Reshaping an antibody against Cx9C motif-containing protein 4

The target is the mitochondrial Cx9C motif-containing protein 4 from Torulaspora: MSDPCKPEACAIQNCLISSDYKESKCQDLVDQLYRCCDKFYKEDGKENKSPCCPKPDLLALKMKQRGL

The starting antibody Fv, numbered sequentially along each chain, is: VH: EVKLVESGGGLVQPGGSRKLSCAASGFFDFVFSMAWVRQAPGKGPEWVAFIGLDGEDKYYADTVTGRFTISRENAKNTLYLEMSSLRSEDTAMYYCARVVSKNLRFNLIDYWGQGTSVTVSS VL: DVVMTQTPLSLPVSLGDQASISCRSSQSLLDSDGNTLLHWYLQKPGQSPKLLIYKASNRFSGVPDRFSGSGSGTDFTLKISRVEAEDLGVYFCSQTLVSPTTFGGGTKLEIK

This is the structural model for those sequences.
Amino acid sequence: MSDPCKPEACAIQNCLISSDYKESKCQDLVDQLYRCCDKFYKEDGKENKSPCCPKPDLLALKMKQRGL
Amino acid sequence: EVKLVESGGGLVQPGGSRKLSCAASGFFDFVFSMAWVRQAPGKGPEWVAFIGLDGEDKYYADTVTGRFTISRENAKNTLYLEMSSLRSEDTAMYYCARVVSKNLRFNLIDYWGQGTSVTVSS
Amino acid sequence: DVVMTQTPLSLPVSLGDQASISCRSSQSLLDSDGNTLLHWYLQKPGQSPKLLIYKASNRFSGVPDRFSGSGSGTDFTLKISRVEAEDLGVYFCSQTLVSPTTFGGGTKLEIK
């Protein structure tokens, strides 16, 4: 099975094109990616690595900065 | 903002090998597809290779298939191009490019790196 | 492969002139969603290409409004309403509808 957060990562790219690069309209999708990545790292028996996700320490920093 | 910096170019003999790197920074580099594009002197750009955002989907131009390998390390925000069996026609400036994909299809190159020069000459 | 043909190869202009660059594709660039996947880049001397116009007519971030793109199907035009010295360089069109992505050979904008 591919990376479980790949759909969330793809959605950000789709948003950039459809919003004509209005990045402010895509920030909820960034939050959704981070939430997906947080869930991924917390699940038992899963690999610690996802190509679509920041490393756990960076993820925690980014989520704190965004109030998540 | 988005910044792409290539390295690893130089002079190489025909039949030789070279590995290019691209250091990426800016908005969500590991969530974007990436490509290598080359430009021979006095010519238009030529797409070389594409890699999907998770490193799984890889595609190559017919002119390089079997000789070049694209890869990425998303944890390091780095894109690679391994080149082997180099020929004089591979002489070009090689650019790392950020690709915006729509529904996992190549849609647009929005940022290019500075380029690194590869010269294949005896 | 989709062939992209640009004319002219070289376009000498005076500052303040309008400039017009043509790009023709060997097949329609209209996708099923109604988007035209034709893009324009400027490569200034000694620099890498920079995106100017995407999807035929949309200006990328930071691109002055004196640049405009138009056209559909197979015939496309980039216009510069008042050429400035910083506009000099080589302009490339590109299509992303059909794999592989292909580029035109370029049009060199030169100041007389």

Every structure and binding effect here is inferred by computation, and none has been observed.

We begin in heavy CDR-H1, with phenylalanine in place of Asp29 and arginine in place of Phe30. Computed binding goes up sharply, and this mutant becomes the template, the design we build on. Neither old residue holds the target steadily, nor does Phe29. Arg30, however, lies along the target's Cys52, Cys53 and Pro54 and hydrogen bonds to the backbone of its Pro51 and Cys53. Engaging that loop probably helps, although the mutations are not tested separately.

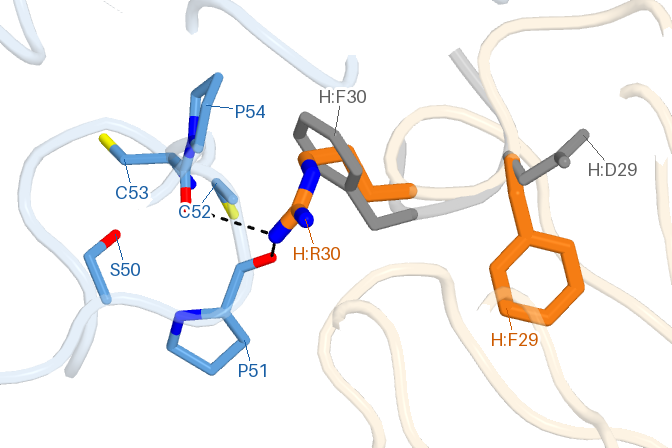
Heavy Phe30 to arginine and Asp29 to phenylalanine beside target Ser50 to Pro54, with old side chains gray, new ones orange and target residues blue. The close-ups each come from a single predicted structure, whose polar contacts are dashed; some don't hold up in repeat predictions, and the text doesn't count them.

Now take methionine in place of heavy Ser33, glutamine in place of heavy Val100 and tyrosine in place of light Lys55. The calculation strongly disfavors this mutant and finds no reliable complex, so the template stays. There, Ser33 grazes target Gln13, Val100 fits against target Gln13 and Tyr21, and Lys55 forms a salt bridge with target Asp20. Crowding or the missing charge could be responsible.

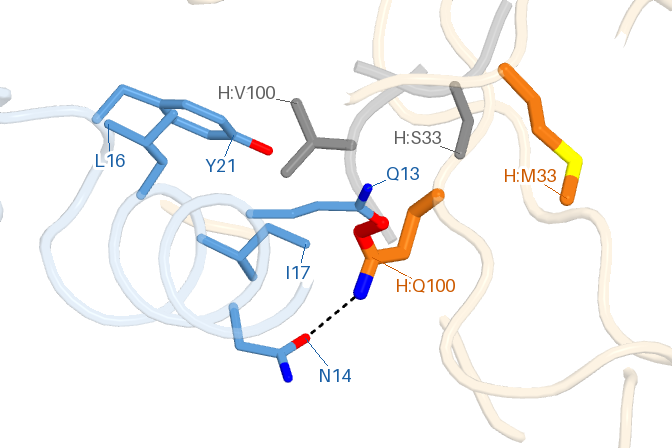
Heavy Val100 to glutamine and Ser33 to methionine, with target Gln13, Leu16, Ile17 and Tyr21.

Next come tyrosine in place of heavy Asp54, leucine in place of heavy Val100 and alanine in place of light Tyr54. The set is predicted to be very damaging and is dropped. We have no trustworthy structure, but we know what is removed: the aspartate's salt bridge to target Lys6, and a light-chain ring that covers target Ile17 and Tyr21 and hydrogen bonds to its Asp20.

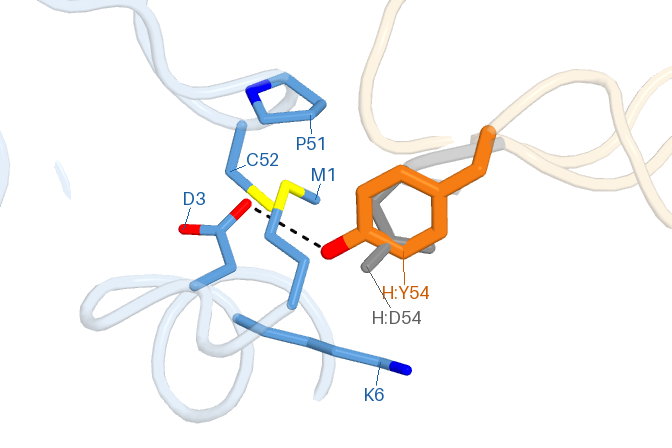
Heavy Asp54 to tyrosine, with target Asp3, Lys6 and Pro51.

What about tyrosine in place of both heavy Leu53 and heavy Ser101? This scores far below the template, with no convincing binding mode. Leu53 normally rests on target Ala9 and Cys10, while Ser101 is close enough for a backbone hydrogen bond with target Gln13. There may be too little room for rings so near the target's helix.

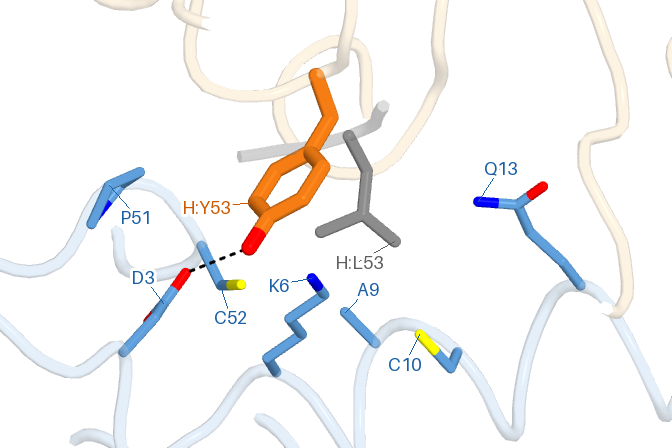
Heavy Leu53 to tyrosine, with target Lys6, Ala9, Cys10 and Gln13.

Another heavy-chain mutant has proline in place of Arg30, isoleucine in place of Leu53 and leucine in place of Lys102. Computed binding falls steeply, and we keep the template. Proline cannot donate arginine's hydrogen bonds to the target loop, isoleucine changes the shape facing target Ala9 and Cys10, and leucine replaces a lysine lying on target Ile17. Without a dependable model, we cannot divide the blame.

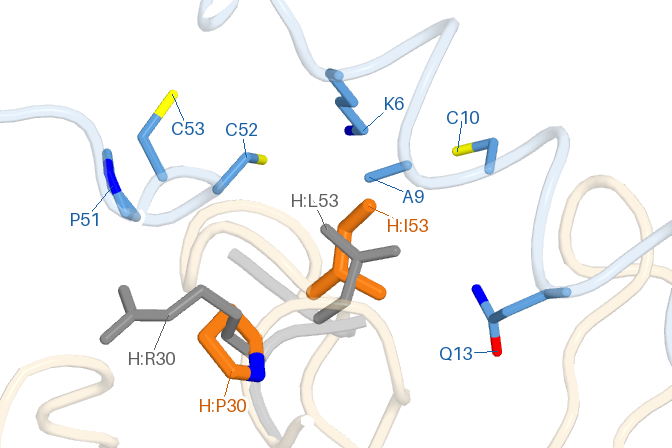
Heavy Leu53 to isoleucine and Arg30 to proline, with target Ala9, Cys10 and Pro51 to Cys53.

Still in the heavy chain, we put asparagine in place of Ser33, glycine in place of Leu104 and leucine in place of Phe106. This is predicted to be advantageous and becomes the template. Asn33 hydrogen bonds to target Gln13, which serine only brushed. In CDR-H3, Leu106 makes a hydrophobic contact with target Ile17 that phenylalanine lacked, while Gly104 gives up just a faint touch on target Cys10. Heavy Lys102 also gains contact with target Asn14 and Ser18. Any of these may contribute.

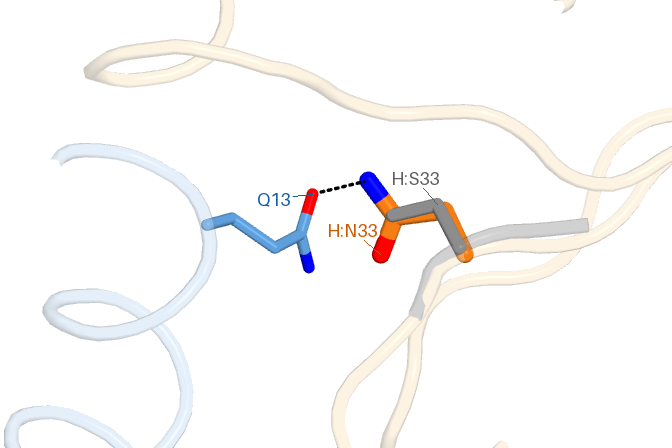
Heavy Ser33 to asparagine, with target Gln13.

Consider tyrosine in place of heavy Val31 and methionine in place of light Phe60. The pair is predicted to destabilize the complex greatly, leaving its arrangement uncertain, and is set aside. Val31 nestles against target Ala9 and Ile12, with a backbone hydrogen bond involving target Gln13, so a large ring might not fit. Methionine, meanwhile, removes an aromatic partner of target Tyr21.

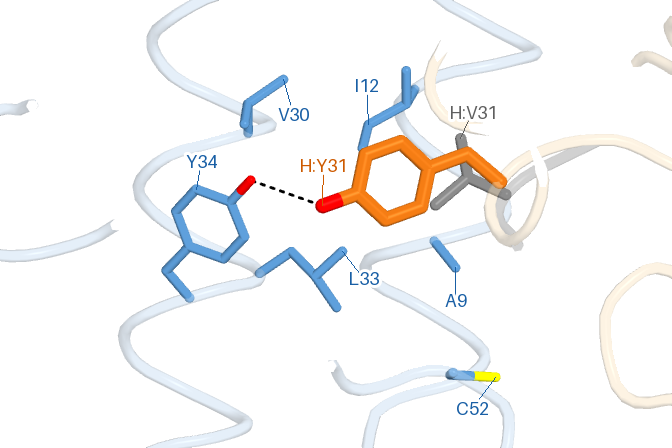
Heavy Val31 to tyrosine, with target Ala9, Ile12, Leu33 and Tyr34.

We turn to valine in place of heavy Leu53, alanine in place of heavy Leu108 and leucine in place of heavy Asp110. The mutant scores far below the template. The shorter Val53 only skims the target where leucine sat firmly on Ala9 and Cys10. Ala108 and Leu110 both contact target Tyr21, but the aspartate's hydrogen bond to it is gone. A new salt bridge from heavy Arg98 to target Glu23 apparently cannot compensate.

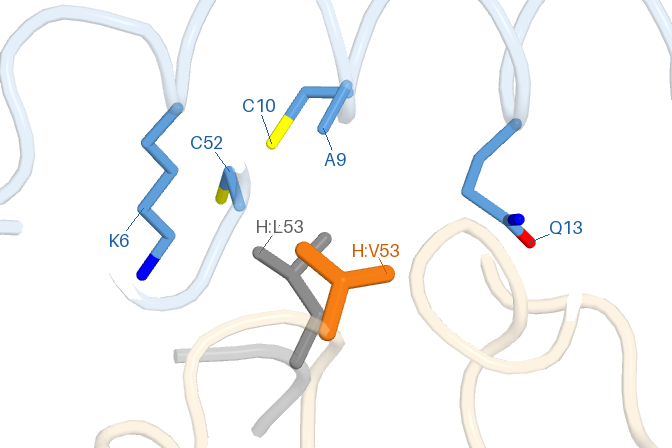
Heavy Leu53 to valine, with target Ala9, Cys10, Gln13 and Cys52.

The next mutant carries serine in place of heavy Asp57, glycine in place of heavy Leu106 and lysine in place of light Tyr54. It is strongly disfavored by the calculation, and no credible structure emerges. The mutations remove a salt bridge to target Lys6, hydrophobic cover for target Ile17, and the ring that meets target Asp20 and Tyr21. Lysine might in principle pair with that aspartate, but nothing here suggests it does.

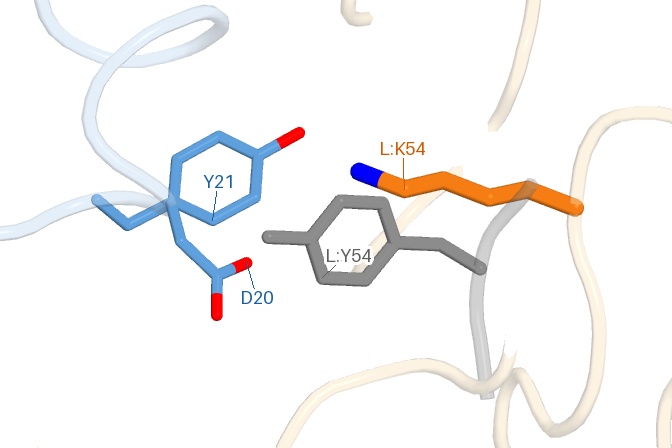
Light Tyr54 to lysine, with target Asp20 and Tyr21.

Now try serine in place of heavy Leu106 and threonine in place of heavy Asp110. Computed binding goes down a long way, and the template stands. Serine loses hold of target Ile17. Threonine still touches target Tyr21 but makes no hydrogen bond, perhaps because a short, neutral side chain is a poorer partner for the tyrosine hydroxyl than a carboxylate.

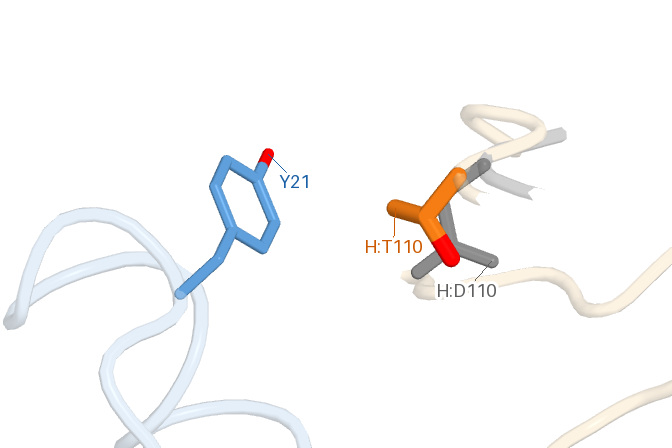
Heavy Asp110 to threonine, with target Tyr21.

Here is a heavy chain with leucine in place of Phe28, aspartate in place of Gly52 and tyrosine in place of Lys102. It is predicted to stabilize the complex, and we adopt it as the template. Where glycine made no contact, Asp52 in CDR-H2 forms a salt bridge with target Lys6, and heavy Glu56 takes over from Asp57 as another partner. Tyr102 keeps lysine's contacts with target Asn14 and Ile17, though not its hydrogen bond to Ser18. Leu28 largely gives up phenylalanine's packing on target Leu33 and Tyr34, and heavy Asn33 loses its hydrogen bond. The added charge pairing plausibly outweighs these losses, but is not isolated.

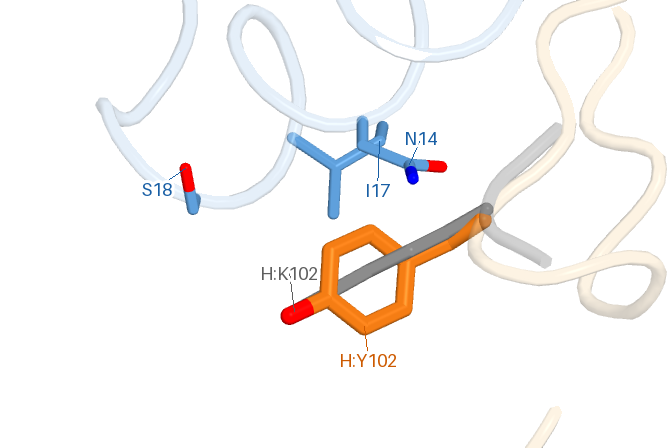
Heavy Lys102 to tyrosine, with target Asn14, Ile17 and Ser18.

Back in CDR-H1, we place aspartate at heavy Leu28 and tyrosine in place of heavy Phe32. This scores below the template and is not kept. Position 28 is marginal either way, although it now holds a charge near target Tyr34. Tyr32 retains phenylalanine's contact with target Leu16 but not with Gln13, and heavy Arg30 loses its hydrogen bond to target Cys53. The added polarity may unsettle the loop.

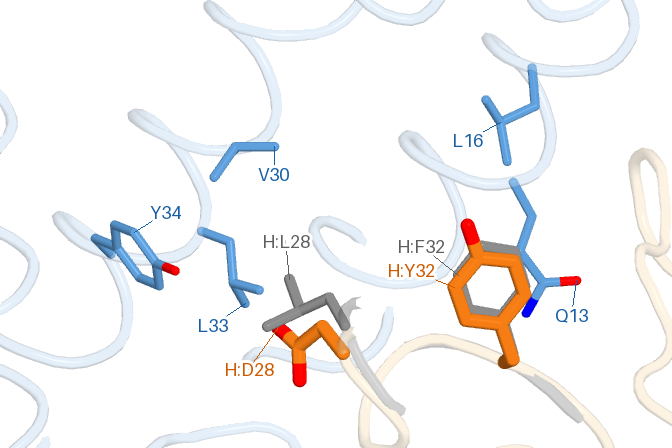
Heavy Phe32 to tyrosine and Leu28 to aspartate, with target Gln13, Leu16, Val30 and Tyr34.

Suppose the heavy chain has isoleucine in place of Arg30, leucine in place of Glu56 and valine in place of Asp110. The prediction is severely damaging, so the template remains. Ile30 still lies on the target loop and Val110 on target Tyr21, but neither hydrogen bonds. Leu56 abandons the salt bridge to target Lys6 and a hydrogen bond to its Ser2. Hydrophobic contact seems a poor exchange for these polar interactions taken together.

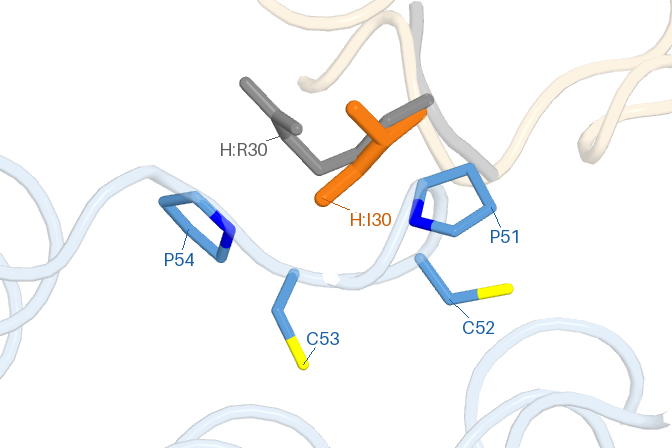
Heavy Arg30 to isoleucine, with target Pro51 to Pro54.

With glutamate in place of heavy Asp54 and proline in place of heavy Tyr102, computed binding goes down. The longer acid keeps the salt bridge to target Lys6 and gains a hydrogen bond to the backbone of target Asp3, but also approaches that residue's negative charge. Heavy Glu56 loses its salt bridge. Pro102 still contacts target Asn14 and Ile17, though it may constrain CDR-H3. Either mutation could carry the cost, and neither is kept.

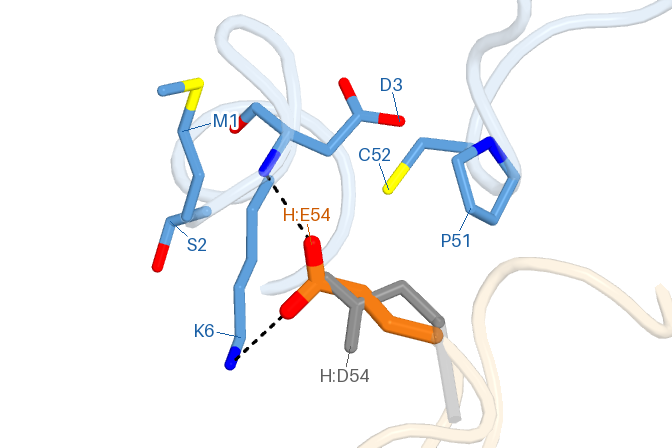
Heavy Asp54 to glutamate, with target Ser2, Asp3, Lys6 and Pro51.

Next we have lysine in place of both heavy Tyr102 and heavy Arg105, and aspartate in place of light Asn35. These are predicted to be tolerated, with no real gain, so the template is unchanged. Heavy 105 and light 35 have no lasting target contact before or after. Lys102 touches target Asn14 and Ile17 more lightly than tyrosine does, which suggests that the ring is not essential.

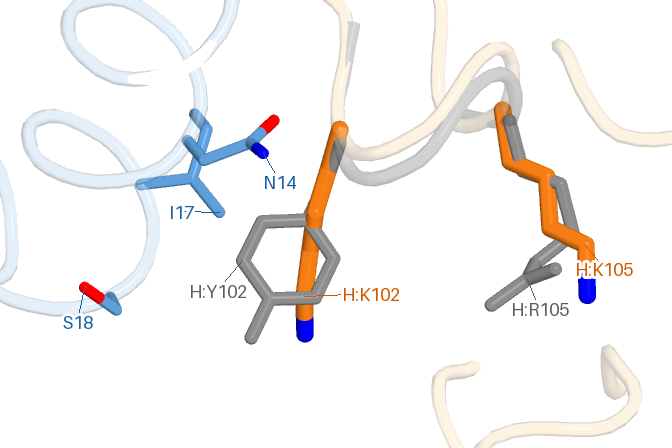
Heavy Tyr102 and Arg105 to lysine, with target Asn14, Ile17 and Ser18.

Take leucine in place of heavy Asp52, isoleucine in place of heavy Asp54 and tyrosine in place of light Phe60. The calculation heavily disfavors this mutant. Tyr60 preserves the contact with target Tyr21. Leu52, however, loses touch with the target, and Ile54 lies against target Asp3 and Lys6 with no charge to offer. Heavy Glu56 lets go too, so the loss of salt bridges to target Lys6 is the likeliest explanation.

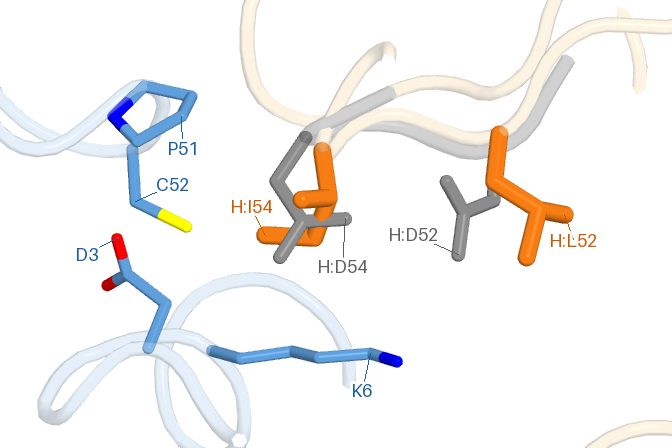
Heavy Asp54 to isoleucine and Asp52 to leucine, with target Asp3, Lys6 and Pro51.

Now we combine tyrosine in place of heavy Arg30 with glutamate in place of heavy Asp54. The mutant scores about level with the template, which we retain. Tyr30 covers the same target loop and reaches target Leu33, perhaps making up for arginine's lost hydrogen bond. Glu54 again pairs with target Lys6 close to Asp3, while heavy Glu56 disengages from the lysine. So glutamate can be accommodated, at least in this company.

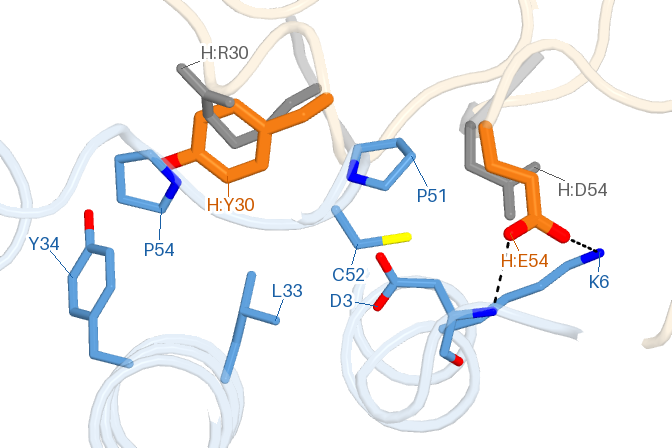
Heavy Arg30 to tyrosine and Asp54 to glutamate, with target Asp3, Lys6, Leu33, Cys52 and Pro54.

Then come histidine in place of heavy Arg98 and arginine in place of heavy Leu106. They are predicted to destabilize the complex badly and are discarded. His98 loses only a slight touch on target Tyr21, but Arg106 leaves target Ile17, and heavy Tyr102 and Asn103 loosen their hold on target Asn14. As with serine and glycine, a leucine suited to a hydrophobic patch is gone, though other mutations accompany each of these replacements.

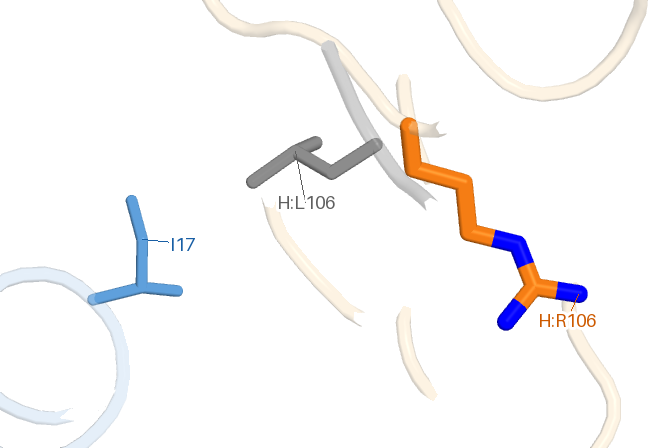
Heavy Leu106 to arginine, with target Ile17.

The best design overall is thus the template with heavy Leu28, Phe29, Arg30, Asn33, Asp52, Tyr102, Gly104 and Leu106 and the original light chain. It has a confidently modelled interface and is predicted to bind far better than the start: VH: EVKLVESGGGLVQPGGSRKLSCAASGFLFRVFNMAWVRQAPGKGPEWVAFIDLDGEDKYYADTVTGRFTISRENAKNTLYLEMSSLRSEDTAMYYCARVVSYNGRLNLIDYWGQGTSVTVSS VL: DVVMTQTPLSLPVSLGDQASISCRSSQSLLDSDGNTLLHWYLQKPGQSPKLLIYKASNRFSGVPDRFSGSGSGTDFTLKISRVEAEDLGVYFCSQTLVSPTTFGGGTKLEIK

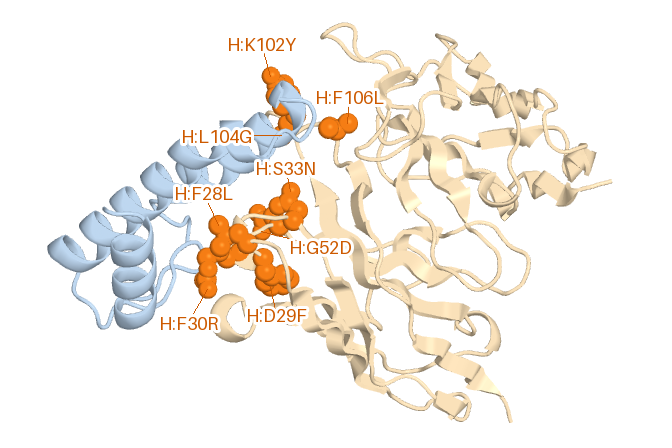
The whole final complex, with the target pale blue, the antibody pale orange and side chains that differ from the start as orange spheres.

So what does this target want? Bearing in mind that mutations always come in groups, the predictions favor acids around target Lys6, supplied by heavy Asp52, Asp54 and Glu56. They favor a long side chain at heavy 30, arginine or perhaps tyrosine, against the target loop from Pro51 to Pro54. Along the target helix from Ala9 to Ile17, they favor well-fitted hydrophobic residues, namely heavy Val31, Phe32, Leu53, Val100 and Leu106, alongside backbone hydrogen bonds involving target Gln13 and Asn14. At target Asp20 and Tyr21, they favor the aromatic light Tyr54 and Phe60, with heavy Asp110 hydrogen bonding to Tyr21.

Heavy 102 and 105 and light 35 appear more forgiving. The predictions argue against bulky rings at heavy 31 and 53, against replacing the interface acids with hydrophobic residues, and against taking leucine away from target Ile17.